The starting design is a 124-residue nanobody bound to a DUF6980 domain-containing protein from Eubacteriales.

Target: MMTFCCEDMKNNINTNCCEHNEKFQCSDSLIYYDLIFDEYGLIVHDGGNSYILIKFCPWCGAELPESKRDKWFEELEQLGYDSPYDKEIPQKYKSDKWYR

Starting nanobody: QVQLVESGGGLVQAGDSLTLSCAASGRTDSIKRMGWFRQHPGKEREFVASIRWSDGSTYYADSVKGRFTISRDDVKNMVYLQMNSLKPEDTAVYYCAAESSYIVNPGFNRYAYWGQGTQVTVSS

Backbone model:
């Protein structure tokens, strides 16, 4: 299902150089893609799991989708889900179904 | 790149009021929202209140509506939590948190930056 802008992007997102598939601890893994928010980020390899949102592919220059993260939170706030620890959100918000 | 420091916690009696403060420093131009969470012993952190930086819109957990007020000072990059009519159930460590426009975490965690917390204890 995942279609990437170029082979270099695909290969980096699919990089699995760690035994436990923990991308944030794998130094060869540079890009994180989050399907729920349709966003791409440069991984900050500082021992945590942060990433910096990017607008263009660093290899082919293609424009990447604008992050849907703000809209996701705003829709859930309108439905009464204002806590990041609320695990009972509607199922469509746990996949890309909420924006397809 | 953003540091958050809470202050104003302490021991109070049921029915008393208390104001918590949170000072933000560093890359404060990246802040989109600030909020307060609290954690009871042995429990997960729970949402208390938040304020959106762009327009000042406020949001509250049902358990604190009408008793707590979140406010801000844009110039000083401060956020405040005025807690009125305090109950023993409000006893917790209170954390200040901030959402960045620039750095994010995976999953449903909106807040990238957290303070170390300030203890609020409400005795009966």
């Amino acid at each position: 299902m995942m279609t990437f802008c170029c082979e270099d992007m695909k290969n980096n997102i699919n990089t699995n150089c760690c035994e436990h598939n923990e991308k944030f601890q794998c130094s060869d893994s540079l890009i994180y893609y989050d399907l729920i928010f349709d966003e791409y980020g440069l991984i900050v390899h500082d021992g945590g799991n942060s990433y910096i949102l990017i607008k263009f592919c660093p290899w082919c220059g293609a424009e990447l989708p604008e992050s849907k993260r703000d809209k996701w939170f705003e829709e859930l706030e309108q439905l009464g889900y204002d806590s990041p620890y609320d695990k009972e959100i509607p199922q469509k918000y746990k996949s890309d179904k909420w924006y397809r | 790149q953003v540091q958050l420091v809470e202050s104003g916690g302490g021991l109070v009696q049921a029915g008393d009021s208390l104001t918590l403060s949170c000072a933000a420093s560093g890359r404060t131009d990246s802040i989109k929202r600030m909020g307060w969470f609290r954690q009871h012993p042995g429990k997960e952190r729970e949402f208390v209140a938040s304020i959106r930086w762009s327009d000042g819109s406020t949001y509250y957990a049902d358990s604190v509506k009408g008793r707590f007020t979140i406010s801000r000072d844009d110039v000083k990059n401060m956020v405040y939590l005025q807690m009125n009519s305090l109950k023993p159930e409000d006893t917790a460590v209170y954390y200040c948190a901030a959402e960045s426009s620039y750095i994010v975490n995976p999953g449903f965690n909106r807040y990238a930056y957290w303070g170390q917390g300030t203890q609020v204890t409400v005795s009966s």

Residues are numbered sequentially along each chain, without an antibody numbering scheme. The nanobody's CDR3 loop lies along the target strand containing Tyr51 and reaches hydrophobic residues such as Phe24 and Trp72. Basic side chains from all three CDRs pair with Asp70, Glu74 and Glu77 on a target helix, while the framework touches the target loop around Pro84. All complexes here are models, and every binding outcome is a prediction drawn from them.

Each step alters the current lead, the best design so far, and is compared with it.

## Step 1: Position 106

What does P106A do in the middle of CDR3? The variant outperforms the starting design in silico and becomes the current lead. Pro106 packs against target Phe24, Tyr32, Asn49 and Tyr51. Alanine gives up Tyr51 but forms a backbone hydrogen bond with Asn49. Proline has no amide hydrogen to donate, so freeing that group may explain the gain.

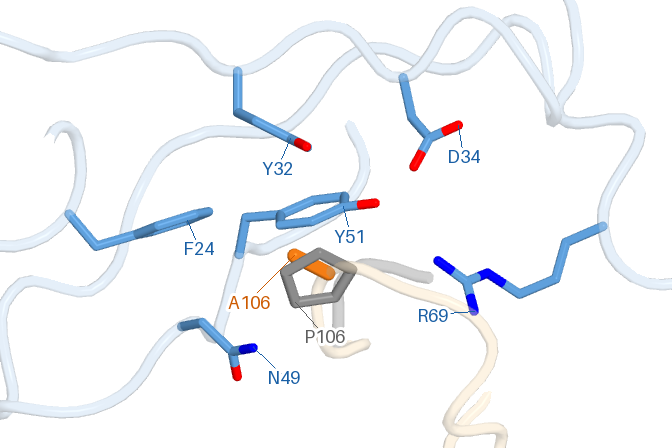
P106A near Phe24, Asn49 and Tyr51, with the old side chain gray, the new one orange and target residues blue. Throughout, dashed lines are the polar contacts of just the one model drawn; the text counts only contacts that most of the models share.

## Step 2: Positions 50 and 105

How does S50N in CDR2 fare together with N105I in CDR3? The predicted effect is positive, and both are carried forward. The binder's new Asn50 grazes target Glu77. Ile105 packs against target Ser50, replacing asparagine's hydrogen bonds to Asn49, Ser50 and Arg69. Nearby, binder Gly107 and Asn109 gain hydrogen bonds to Arg69 and Tyr85, respectively. The loop may settle better, though neither change can be credited alone.

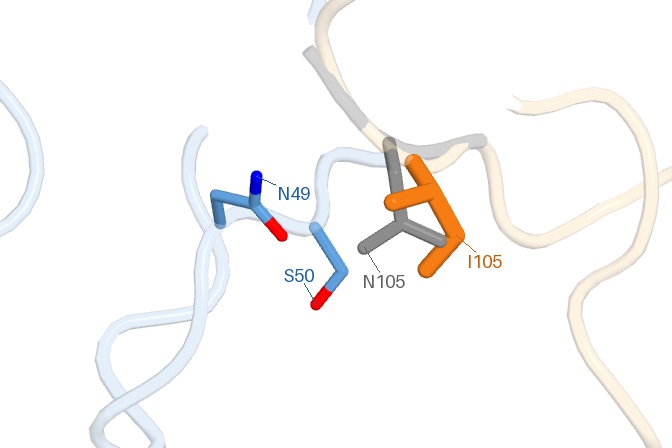
N105I beside target Asn49 and Ser50.

## Step 3: Position 110

What follows from R110K, which exchanges one positive residue for another in CDR3? The change is computed to be unfavorable and is dropped. Like arginine, lysine packs on target Phe73 and forms a salt bridge with Glu77, so the contacts do not explain the result. Arginine's broad, flat guanidinium group may simply fit better.

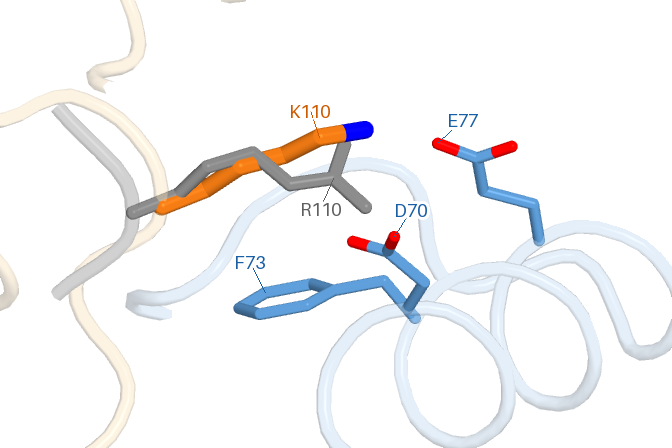
R110K with target Asp70, Phe73 and Glu77.

## Step 4: Position 110

How does the neutral, polar R110N compare? It underperforms the current lead in silico. Asparagine still touches target Phe73, and it packs against and hydrogen-bonds to Arg69. However, the Glu77 salt bridge disappears, as does binder Asn109's backbone bond to Arg69. The new contacts apparently cannot make up for these losses.

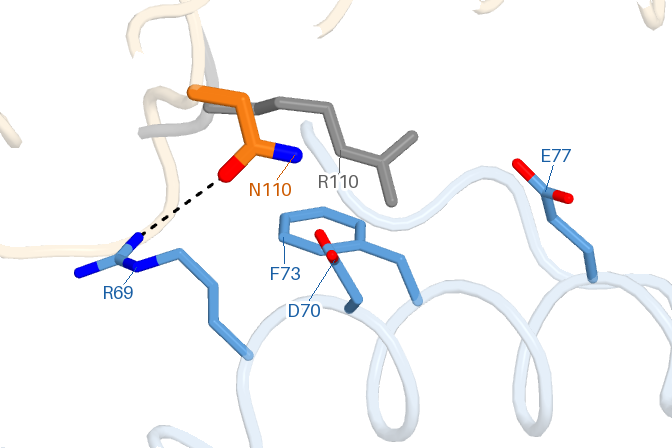
R110N among target Arg69, Asp70, Phe73 and Glu77.

## Step 5: Position 102

What happens with Y102I, earlier in CDR3? The predicted effect is neutral, and tyrosine stays. Both side chains pack against target Ile52, suggesting that this contact needs neither an aromatic ring nor a hydroxyl.

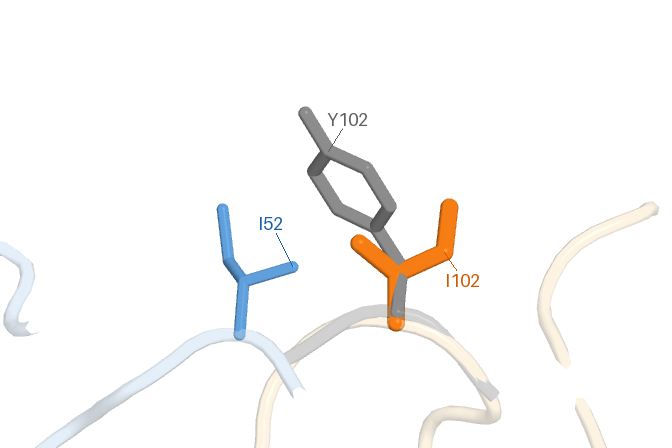
Y102I next to target Ile52.

## Step 6: Position 104

What comes of removing a CDR3 side chain with V104G? The variant performs about equally in silico, so Val104 remains. Glycine loses valine's packing on target Tyr51, Leu53 and Arg69 but retains the backbone hydrogen bond with Tyr51. That bond may matter more than the side chain, or gains elsewhere, including a salt bridge from binder Arg110 to Asp70, may compensate.

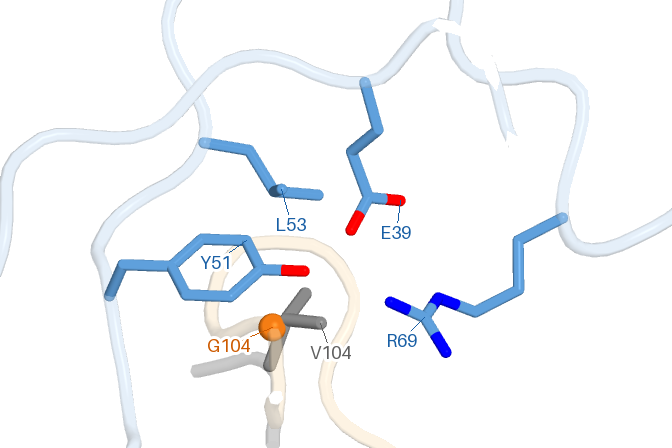
V104G near target Tyr51, Leu53 and Arg69.

## Step 7: Position 110

How does the design respond to R110A? The predicted effect is negative, and the change is discarded. Alanine still touches target Phe73 but cannot pair with Glu77. A small nonpolar contact seems a poor substitute for arginine's reach and charge.

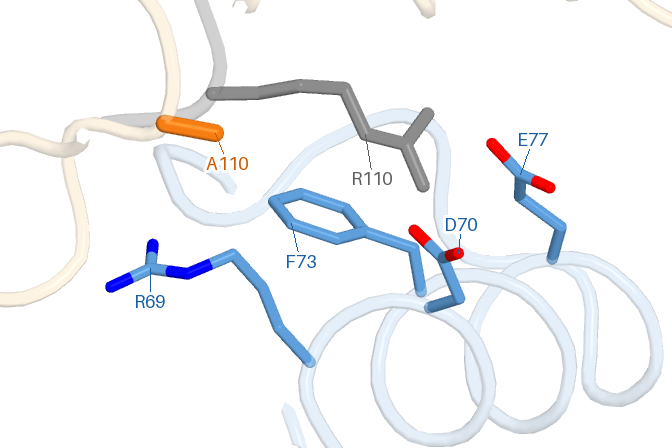
R110A facing target Asp70, Phe73 and Glu77.

## Step 8: Position 110

And what of the branched, hydrophobic R110V? It is computed to be unfavorable too. Valine keeps the packing on target Phe73 and loses the salt bridge to Glu77. Binder Arg33 now pairs with that glutamate, apparently without making up the difference, and the current lead stands.

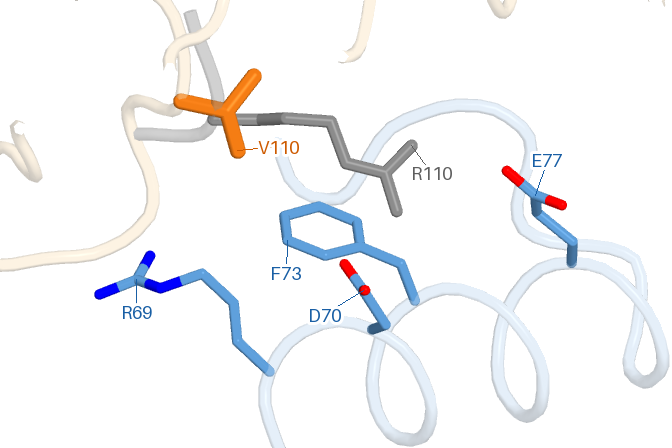
R110V with target Arg69, Phe73 and Glu77.

## Step 9: Positions 106 and 108

What results from combining A106P and F108L in CDR3? The pair underperforms by a wide margin in silico and is dropped. Proline regains target Tyr32 and Tyr51 but forfeits the backbone bond with Asn49. Leucine keeps phenylalanine's contacts with target Ile36 and Trp72 while losing Phe37. The salt bridge from binder Arg52 to Glu74 also goes. Step 1 makes proline a suspect, but either change could contribute.

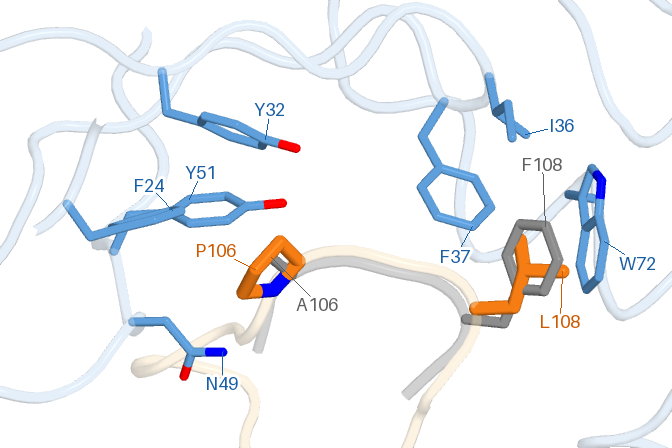
A106P and F108L amid target Phe24, Ile36, Phe37, Asn49 and Trp72.

## Step 10: Positions 108 and 110

What is the effect of F108Y alongside R110K? The combination is computed to be unfavorable, so neither is kept. Tyrosine holds on to target Trp72 but loses Ile36 and Phe37, perhaps because its hydroxyl suits this hydrophobic patch poorly. Lysine touches Phe73 without pairing with Glu77. Since R110K underperforms alone, tyrosine's share is uncertain.

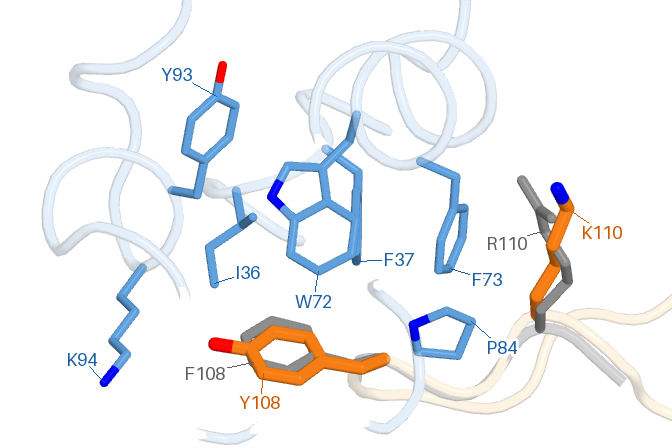
F108Y and R110K with target Ile36, Phe37, Trp72 and Phe73.

## Step 11: Position 102

Where does adding a charge to CDR3 with Y102R leave the design? It comes out about level in silico, and the current lead is retained. Tyrosine's packing on target Ile52 gives way to faint contact with Tyr51, Ile52 and Leu53. Together with Y102I, this suggests that the side chain here contributes little.

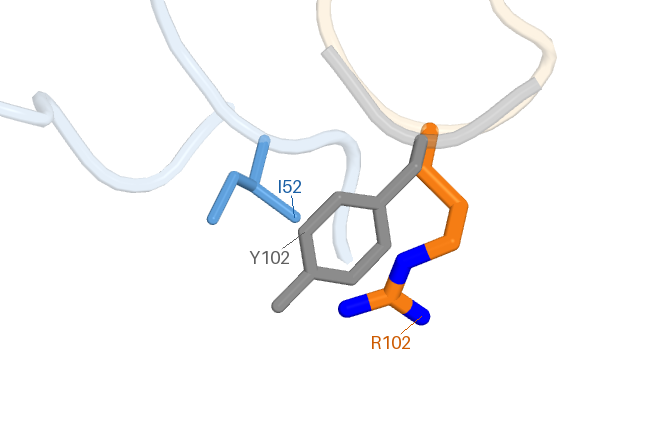
Y102R beside target Ile52.

## Step 12: Position 99

What does E99N do near the start of CDR3? The predicted effect is strongly positive, making this variant the current lead. Glu99 places a negative charge close to target Asp70, whereas asparagine hydrogen-bonds to it. Relief of that repulsion is the likely cause. Neighboring contacts also shift: binder Lys32 loses its salt bridge to Asp70, while Arg33 packs against Asp70 and pairs with Glu74.

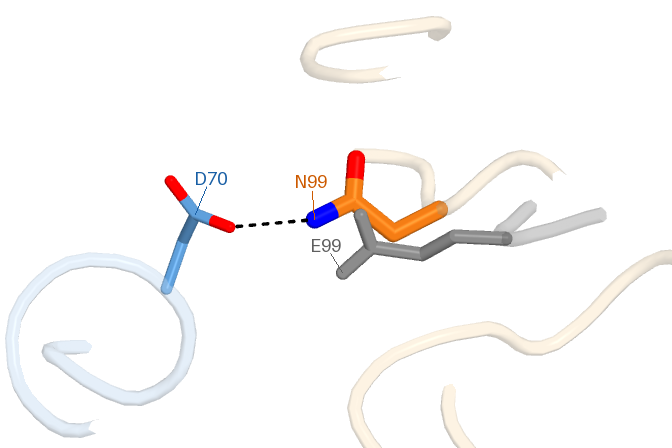
E99N next to target Asp70.

## Step 13: Position 99

How does the bulkier N99Y fare at the same site? It is computed to make little difference, and Asn99 stays. Tyrosine replaces the hydrogen bond to target Asp70 with packing on Arg69 and Asp70. Such different neutral residues performing alike suggests that the previous gain comes mainly from removing the negative charge.

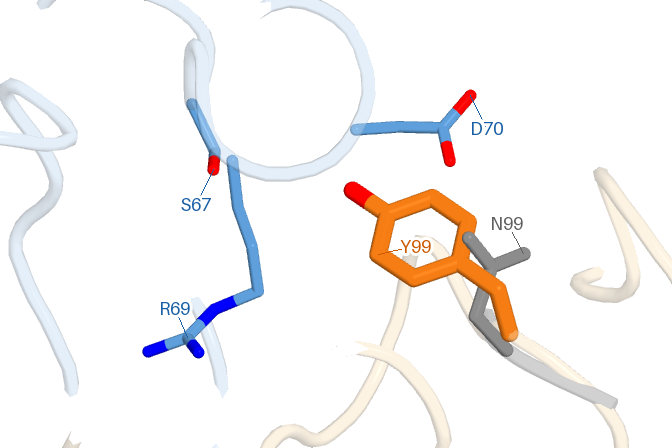
N99Y near target Ser67, Arg69 and Asp70.

## Step 14: Positions 107 and 110

What happens when G107L and R110E enter CDR3 together? The predicted effect is strongly negative, and both are discarded. In the current lead, Gly107's backbone bonds to target Arg69, and Arg110 pairs with Asp70 and Glu77. The variant has no reliably modeled position on the target. Glutamate could repel those acids and leucine could crowd the loop, but the causes cannot be separated.

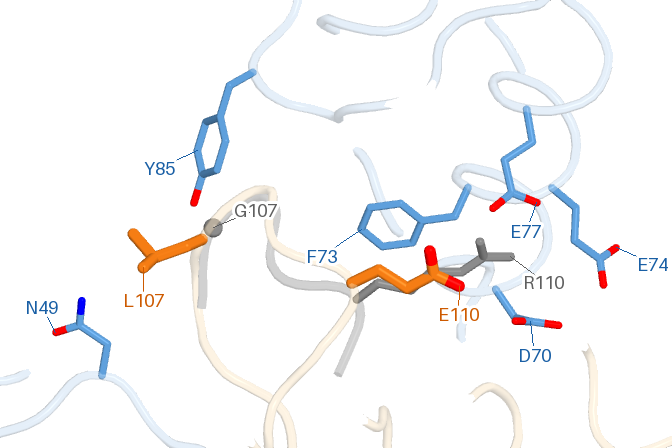
G107L and R110E with target Asn49, Asp70, Phe73 and Glu77.

## Step 15: Positions 100 and 110

How do the CDR3 changes S100M and R110S perform together? They are computed to be highly unfavorable and are not kept. Ser100 only brushes target Leu53 in the current lead, and the variant's placement is too uncertain to read new contacts. Serine cannot reproduce Arg110's salt bridges, a plausible cost, while methionine's role is unknown.

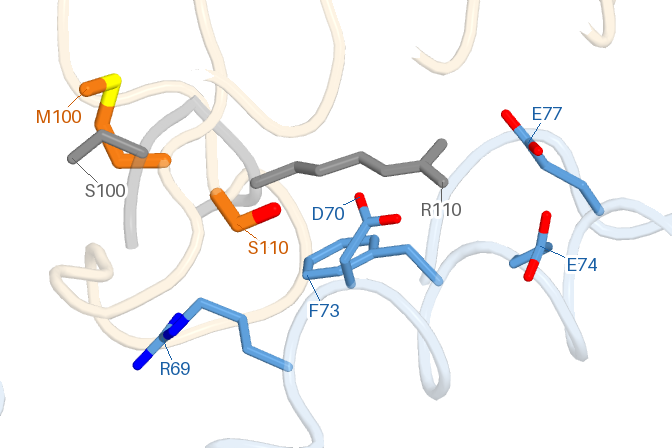
The S100M and R110S variant laid onto the earlier design's pose, near target Asp70, Phe73 and Glu77.

## Step 16: Positions 32 and 50

What follows from K32G in CDR1 with N50R in CDR2? The variant underperforms in silico, leaving the current lead in place. Neither lysine nor glycine at binder position 32 makes a lasting target contact. Arg50 turns asparagine's hydrogen bond with target Glu77 into a salt bridge, yet binder Asn99 and Arg110 both lose their bonds to Asp70. Either change might unsettle that network.

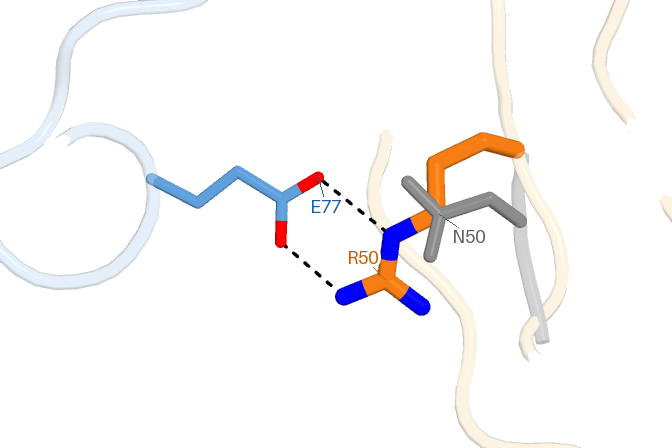
N50R beside target Glu77.

## Step 17: Positions 33 and 106

What comes of R33H in CDR1 plus A106I in CDR3? The pair is dropped, as its predicted effect is sharply negative. Histidine offers a hydrogen bond to target Glu74 in place of arginine's salt bridges with Asp70 and Glu74. Isoleucine preserves alanine's contacts and adds Tyr32, while binder Arg110 loses Asp70. Weaker charge pairing is a plausible cause, though isoleucine's bulk cannot be ruled out.

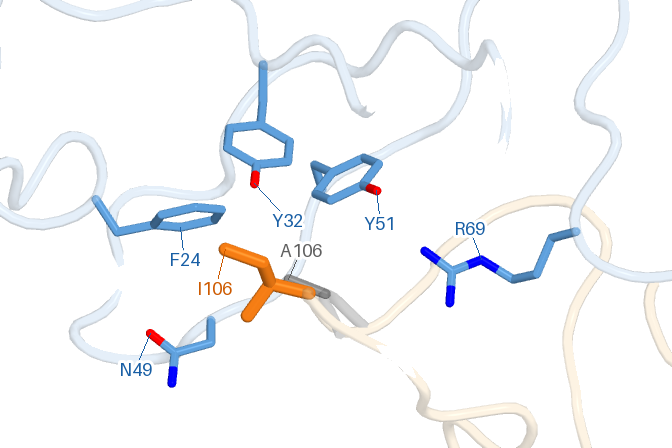
A106I among target Phe24, Tyr32, Asn49 and Tyr51.

## Step 18: Positions 59 and 108

How does Y59R in CDR2 work with F108V in CDR3? The combination is computed to be unfavorable and is set aside. Arg59 keeps tyrosine's packing on target Glu77 and adds salt bridges to Glu77 and Asp82. Valine retains Trp72, touches Phe73 and makes a backbone bond to Tyr85, but loses packing on Ile36, Phe37, Pro84 and Tyr85. That loss may outweigh the added charge pairs, although neither change is tested alone.

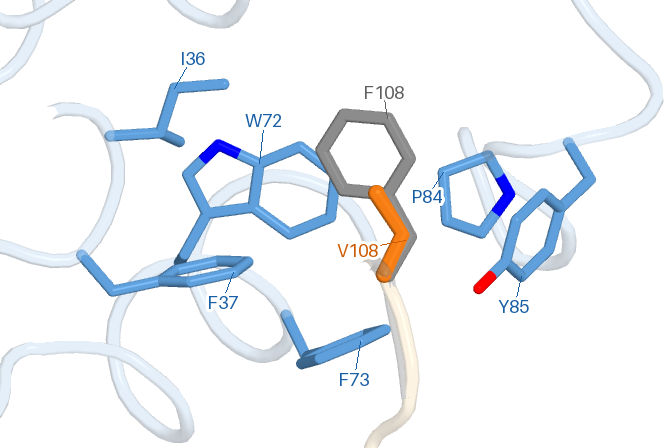
F108V near target Ile36, Phe37, Trp72, Pro84 and Tyr85.

## What the predictions favor

The best design comes from step 12 and carries S50N, E99N, N105I and P106A. It far outperforms the starting design in silico, with a confidently modeled interface.

Final nanobody: QVQLVESGGGLVQAGDSLTLSCAASGRTDSIKRMGWFRQHPGKEREFVANIRWSDGSTYYADSVKGRFTISRDDVKNMVYLQMNSLKPEDTAVYYCAANSSYIVIAGFNRYAYWGQGTQVTVSS

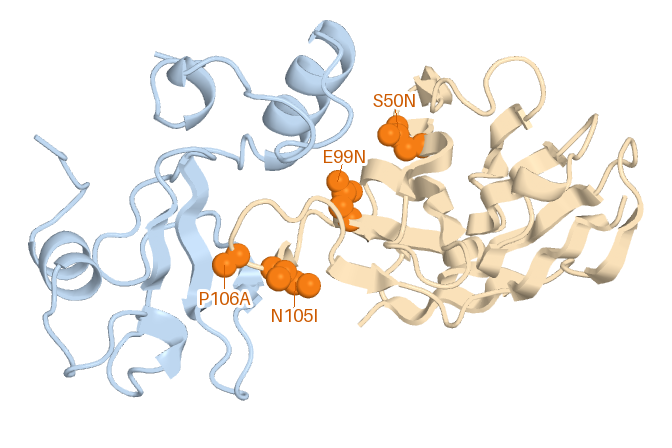
The final complex, with the target pale blue, the binder pale orange and side chains that differ from the start as orange spheres.

Against the target's acidic helix, the predictions favor arginine at binder position 110, where it spans Asp70 and Glu77 and rests on Phe73. Every replacement tried underperforms, even lysine. Binder Arg33 and Arg52 supply further salt bridges and Asn50 a hydrogen bond, though none is tested alone. Position 99 is best kept neutral, with asparagine or tyrosine.

Along CDR3, the modeled interface relies on backbone hydrogen bonds to target Asn49, Tyr51 and Arg69. Alanine is favored over proline at binder position 106, followed in the best design by a compact Gly107, while the side chains at 102 and 104 tolerate the substitutions tried. Phe108 fills the hydrophobic patch around target Ile36, Phe37 and Trp72 and appears worth keeping, although its replacements all come paired with other changes.

The predictions argue against placing an acid near target Asp70, removing Arg110, putting proline at binder position 106, or assuming that extra salt bridges will repay lost contacts elsewhere.